# Fitting a nanobody to an aromatic surface on a transcriptional regulator

This site on a transcriptional regulator mixes aromatic rings and other nonpolar groups with charged and polar side chains, across both helix and strand. A binder must cover such a surface closely while compensating any polar group that it takes out of water.

Target sequence: MNSHIRYKGYEVAPAAQQLPNGLFAANLTIEKTSANHGQAYSFDALDYFFDEEHALAYAFRWGRMWIDNHQ

Starting nanobody (VHH): QVQLVESGGGVVQPGRSLRLSCAASGFEVIYYNMGWYRQAPGKQRELVASIEVFDGSLYYADSVKGRFTISRDNSKNTMYLQMNSLKPEDTAVYYCAKITSLGALPDFHVWGQGTQVTVSS

Here is the predicted structure of the unmutated complex.
């Protein structure tokens, strides 16, 4: 599932990784597009959730916070 | 590798103050829910204070509200617990933690090794 969302000049790609215990790890990739090359930042296991939608929402909210602190 | 190291514990008289420090490495404290827990002998580990990652909201257990202050210094990647007006019932091992948002799943927290605080005359 492609979940790329643009936010303030970044592409934000939240993901939910299902674990063997049934929880979902909130993962995130952020890419800043620039003239020369994009910088990509990978964040694994930001937090854990019982359902996929909450993991995705958390990762996206976290990504916006991270971007806001890197402007 | 993620690591938390507590310091600042000791033996003090009732009514005195201590400041605990939690130095973090392998991650930046400003991007995660962080907190202090304590465990007295024979009791369950309990949450004392925490900082919520998104808006910086502070939580305090009723037993410490008004006496303890949690804070962080992002330039030092360190979290603090200022403990004023200490009472004998504050005696415990104090742990700092990188907290999951679920809060009820402590096996997903990252814990320090703990620092002993003893309040006695």
């Amino acid at each position: 599932m492609n979940s790329h969302i643009r936010y303030k000049g970044y592409e934000v790609a939240p993901a939910a990784q299902q674990l063997p215990n049934g929880l979902f790890a909130a993962n995130l990739t952020i890419e800043k597009t620039s003239a020369n090359h994009g910088q990509a930042y990978s964040f694994d296991a930001l937090d854990y959730f019982f359902d996929e939608e909450h993991a995705l929402a958390y990762a996206f909210r976290w990504g916006r916070m991270w971007i806001d602190n890197h402007q | 590798q993620v690591q938390l190291v507590e310091s600042g514990g000791g033996v003090v008289q009732p009514g005195r103050s201590l400041r605990l420090s939690c130095a973090a490495s392998g991650f930046e404290v400003i991007y995660y829910n962080m907190g202090w827990y304590r465990q007295a002998p024979g009791k369950q580990r309990e949450l004392v204070a925490s900082i919520e990652v998104f808006d910086g909201s502070l939580y305090y257990a009723d037993s410490v509200k008004g006496r303890f202050t949690i804070s962080r210094d992002n330039s030092k990647n360190t979290m603090y617990l200022q403990m004023n007006s200490l009472k004998p019932e504050d005696t415990a091992v104090y742990y700092c933690a990188k907290i999951t948002s679920l809060g009820a799943l402590p096996d997903f927290h990252v814990w320090g090794q703990g620092t002993q605080v003893t309040v006695s005359s």

Numbering is sequential along each chain. Structures and outcomes alike are computed rather than measured, with each change judged by how a structure prediction model rates the interface.

At the start, nanobody Y31 in CDR1, with V53 and F54 in CDR2, meets the target's helical face around W62 and M65. In CDR3, S101, L102 and F108 meet the target strand around D47 and Y48.

1. F108L, in CDR3, scores above the starting design and is carried forward. Phenylalanine touches target L23 and Y48; leucine keeps only Y48, against which nanobody T100 now also rests. The smaller side chain may let the loop settle against the strand.

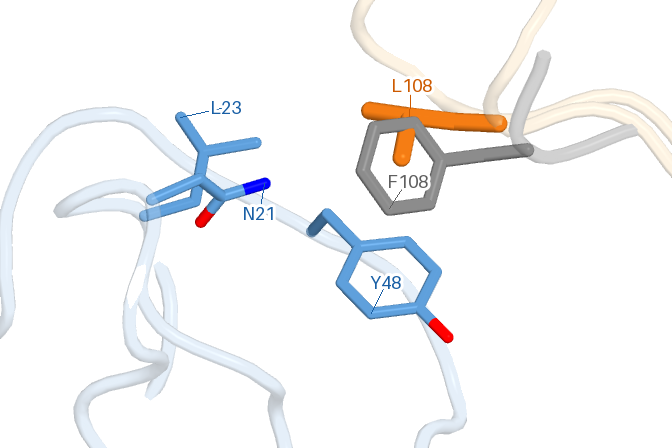
F108L near target N21, L23 and Y48, with the old side chain gray, the new one orange and target residues blue. These views use one predicted model apiece and draw its polar contacts as dashes; the discussion ignores those that don't recur across predictions.

2. N33Y, in CDR1, is predicted to impair binding relative to the F108L design. Asparagine grazes target D47 and Y58, whereas tyrosine finds no lasting contact. Nanobody S101 and L102 also lose target F49, suggesting that the added bulk disturbs CDR3.

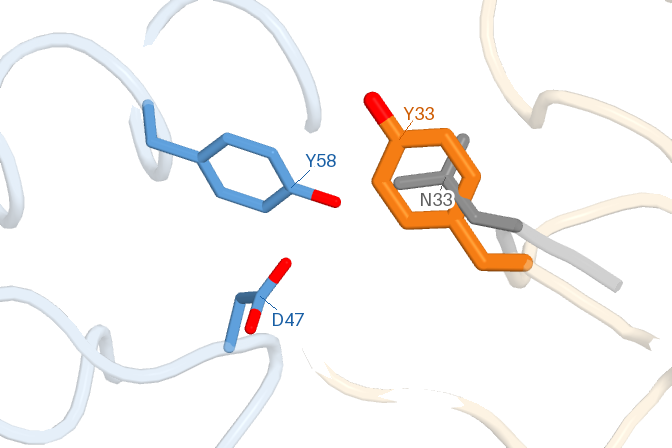
N33Y with target D47 and Y58.

3. F54V, in CDR2, scores far below the best design so far. Phenylalanine lies against Y58, R61, W62 and M65 of the target helix. Valine is probably too small to cover this patch, but the variant cannot be placed reliably, so its contacts are unknown.

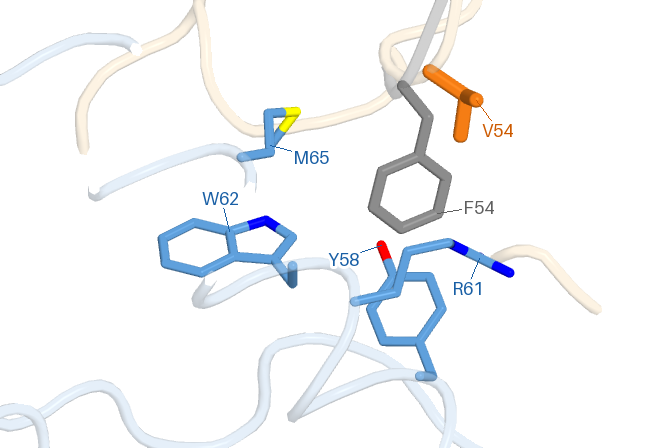
F54V with target Y58, R61, W62 and M65.

4. F54Y is predicted to diminish binding sharply. Tyrosine keeps the ring and adds only a hydroxyl, yet again no dependable arrangement of the complex emerges. The helical patch may tolerate extra length or polarity poorly.

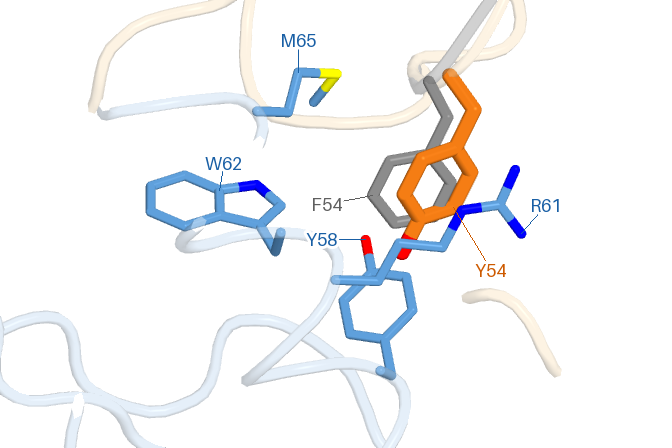
F54Y beside target Y58, R61, W62 and M65.

5. T100S, in CDR3, scores about level with the best design so far, and T100 stays. Threonine leans on target Y48; serine, lacking the methyl group, instead hydrogen-bonds to target D47. The interactions appear to be of similar value.

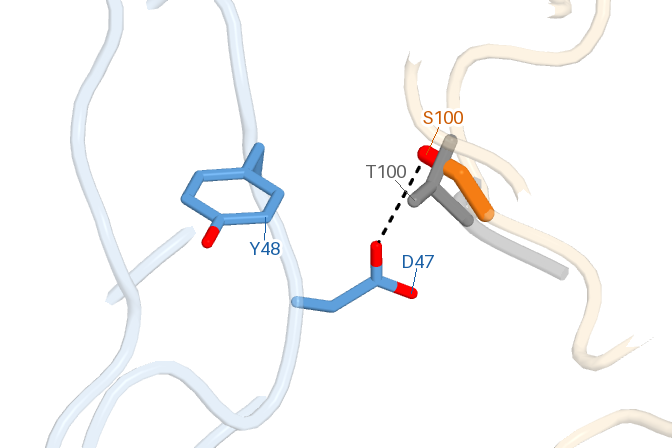
T100S with target D47 and Y48.

6. With N33D, the variant scores below the best design so far. A neutral amide at the edge of the interface becomes a carboxylate close to target D47, and the like charges probably repel. Nanobody T100 also loses its contact with target Y48.

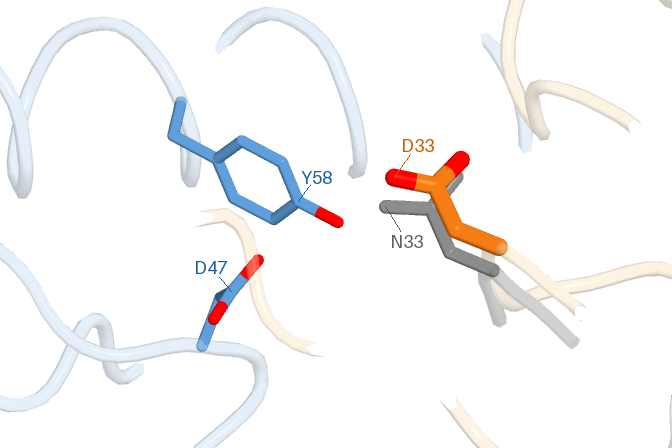
N33D beside target D47 and Y58.

7. L102Y, in CDR3, is predicted to impair binding. In the best design so far, leucine nestles among target L23, Y48, F49 and F50, while tyrosine retains only F49. A long, flat ring seems less suited to this space than a branched aliphatic chain.

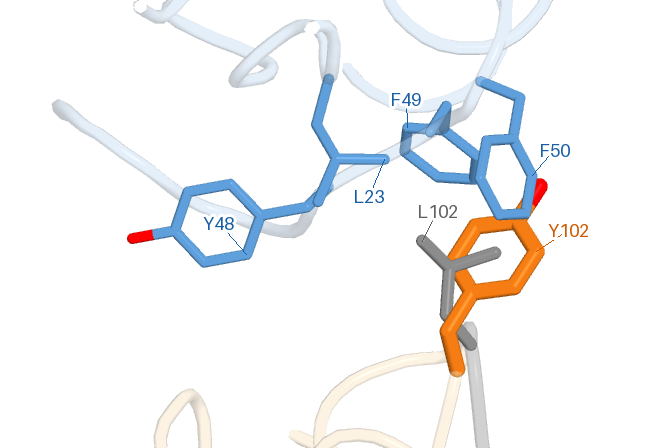
L102Y with target L23, Y48, F49 and F50.

8. Y31F, in CDR1, is predicted to improve binding and joins F108L. Either ring contacts target W62, M65, W66, N69 and H70, and the backbone hydrogen bond to W62 persists. The hydrogen bond to H70 disappears with the hydroxyl. Perhaps that bond does not repay the cost of removing the hydroxyl from water.

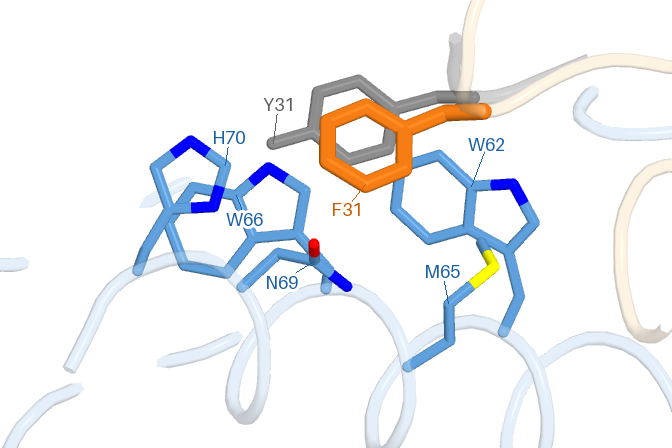
Y31F with target W62, M65, W66, N69 and H70.

9. I30R, also in CDR1, scores below Y31F+F108L. Isoleucine makes no persistent contact, while arginine reaches target N69 and hydrogen-bonds to its backbone. However, neighboring nanobody F31 loses target H70, so the new interaction may come at the expense of that ring's fit.

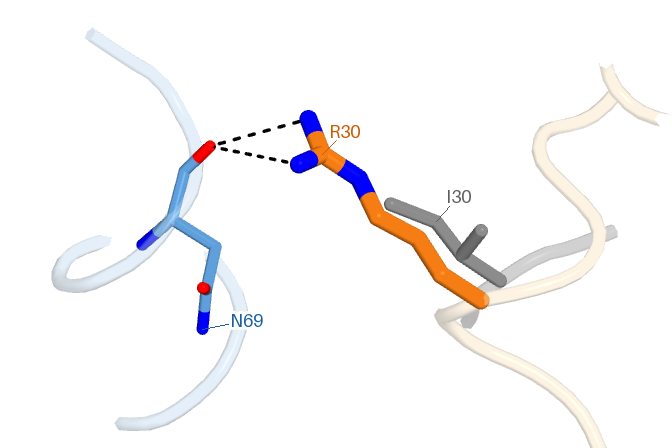
I30R with target N69.

10. Y32F is predicted to boost binding and is kept. This CDR1 ring sits against target L46 and W62, bridging strand and helix, both before and after the change. The contacts alone do not explain the gain, though such nonpolar neighbors plausibly favor a ring without a hydroxyl.

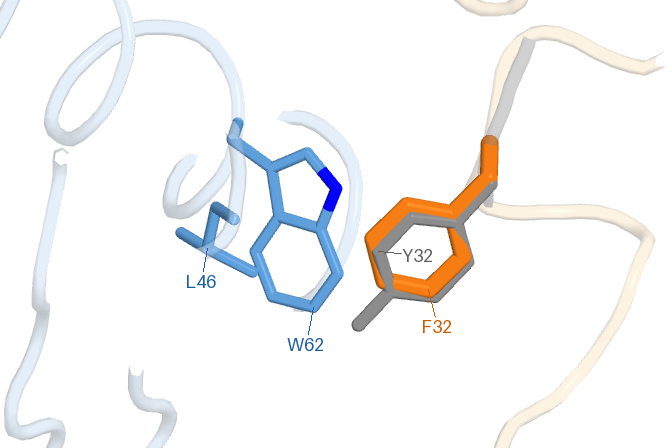
Y32F with target L46 and W62.

11. L102T scores below the best design so far, now Y31F+Y32F+F108L. Threonine loses target L23 and only brushes Y48, F49 and F50. Shorter and more polar, it probably underfills the space that leucine occupies.

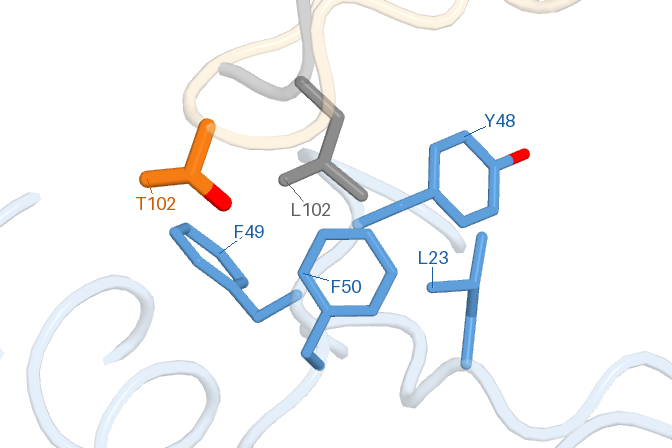
L102T beside target L23, Y48, F49 and F50.

12. T100I leaves predicted binding essentially unchanged and is not adopted. Isoleucine rests on target Y48 just as threonine does. Together with the serine variant, this suggests that the position tolerates modest differences in size and polarity.

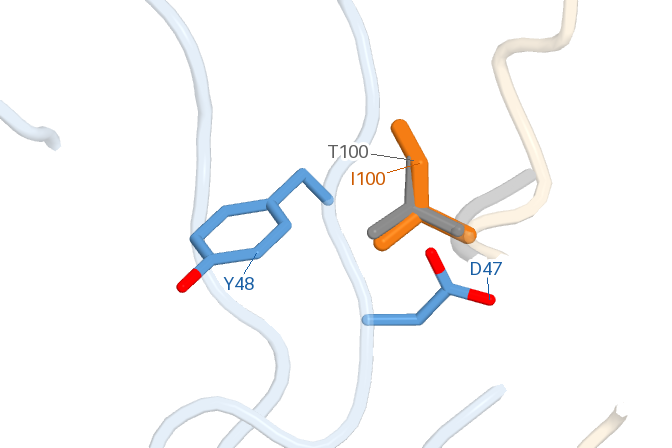
T100I beside target D47 and Y48.

13. F54D is predicted to impair binding severely. Aspartate holds none of the ring's helical contacts, even with positively charged target R61. Elsewhere, nanobody E28 gains a hydrogen bond to target H70, and nanobody S101 to the backbone of target Y48, but S101 and L102 lose target F49. The new bonds apparently cannot replace the lost packing.

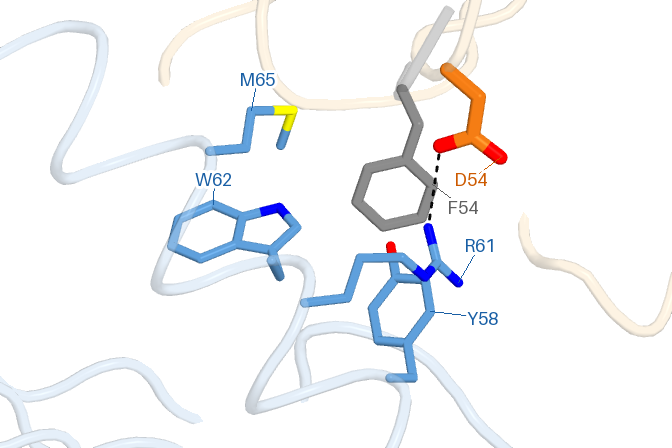
F54D with target Y58, R61, W62 and M65.

14. For L108M, the score falls below that of the best design so far. Methionine touches target Y48 as leucine does, so the contacts offer no explanation. Its more flexible chain may cost more to hold in place.

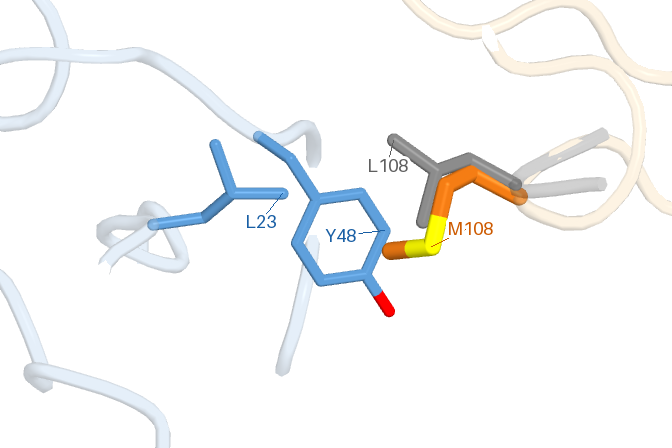
L108M with target L23 and Y48.

15. L108V is predicted to diminish binding greatly. Valine no longer maintains contact with target Y48, and nanobody S101 and L102 lose target F49. Shortening this side chain seems to unsettle other parts of CDR3.

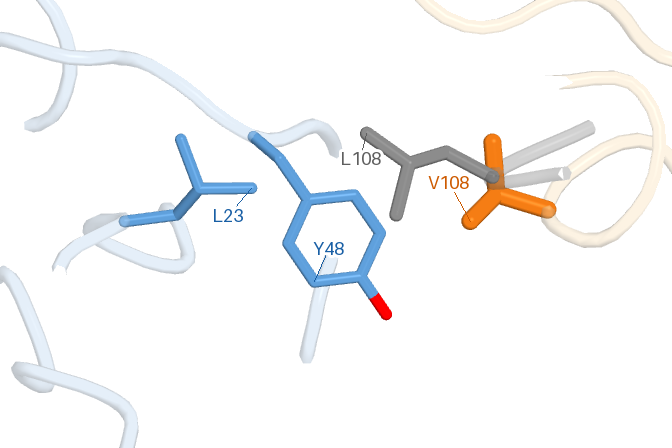
L108V beside target L23 and Y48.

16. F54Q scores far below the best design so far. Of the target patch that phenylalanine covers, glutamine merely skims R61. The hydrogen bonds gained with F54D appear again, while nanobody L102 loses target F49. Since glutamine is neutral, the missing ring is a likelier common cause than charge.

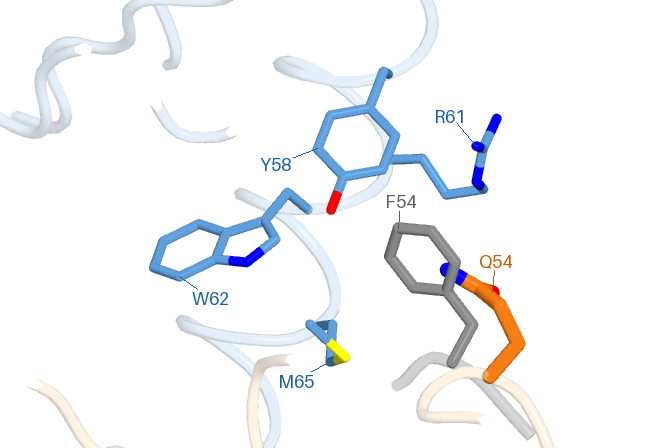
F54Q with target Y58, R61, W62 and M65.

17. F54Y, now made in Y31F+Y32F+F108L, is again predicted to impair binding strongly. Here tyrosine keeps target Y58, R61 and M65 but loses W62. Nanobody S101 gains a hydrogen bond to the backbone of target Y48, while S101 and L102 lose target F49. The hydroxyl may displace the ring and shift the wider interface.

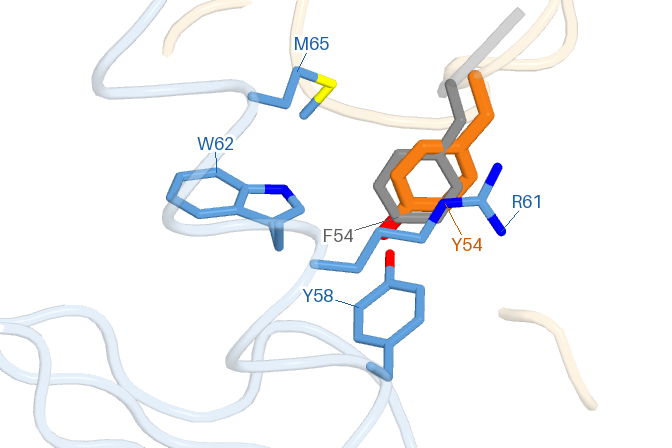
F54Y with target Y58, R61, W62 and M65.

The best design overall is Y31F+Y32F+F108L. It scores far above the start, and its interface is predicted with moderate confidence.

Final sequence: QVQLVESGGGVVQPGRSLRLSCAASGFEVIFFNMGWYRQAPGKQRELVASIEVFDGSLYYADSVKGRFTISRDNSKNTMYLQMNSLKPEDTAVYYCAKITSLGALPDLHVWGQGTQVTVSS

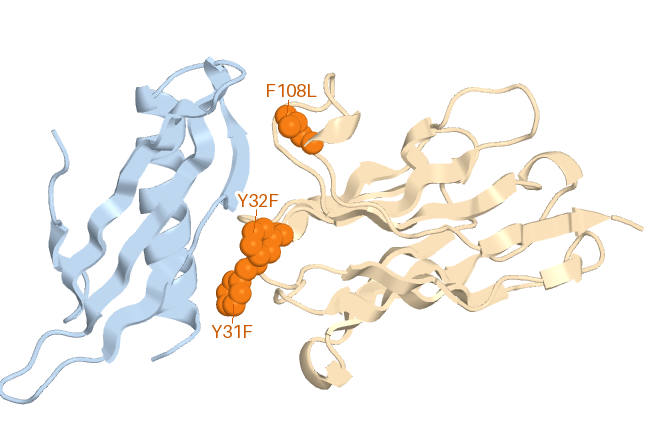
The final complex, with the target pale blue, the nanobody pale orange and the side chains of Y31F+Y32F+F108L as orange spheres.

Against this target, the predictions favor closely fitting nonpolar side chains. On the helical face, they favor phenylalanine over tyrosine at nanobody positions 31, 32 and 54, all contacting target W62, with nanobody V53 against target M65. Position 54 is especially demanding: valine, aspartate, glutamine and tyrosine each bring a large predicted loss.

Along the strand, they favor leucine at nanobody positions 102 and 108 around target Y48, while nanobody S101, never varied here, hydrogen-bonds to target D47. Position 100 accepts threonine, serine or isoleucine. The predictions argue against replacing either leucine with a ring or a shorter side chain, and against methionine at 108, arginine at 30, and added bulk or negative charge at 33, beside target D47.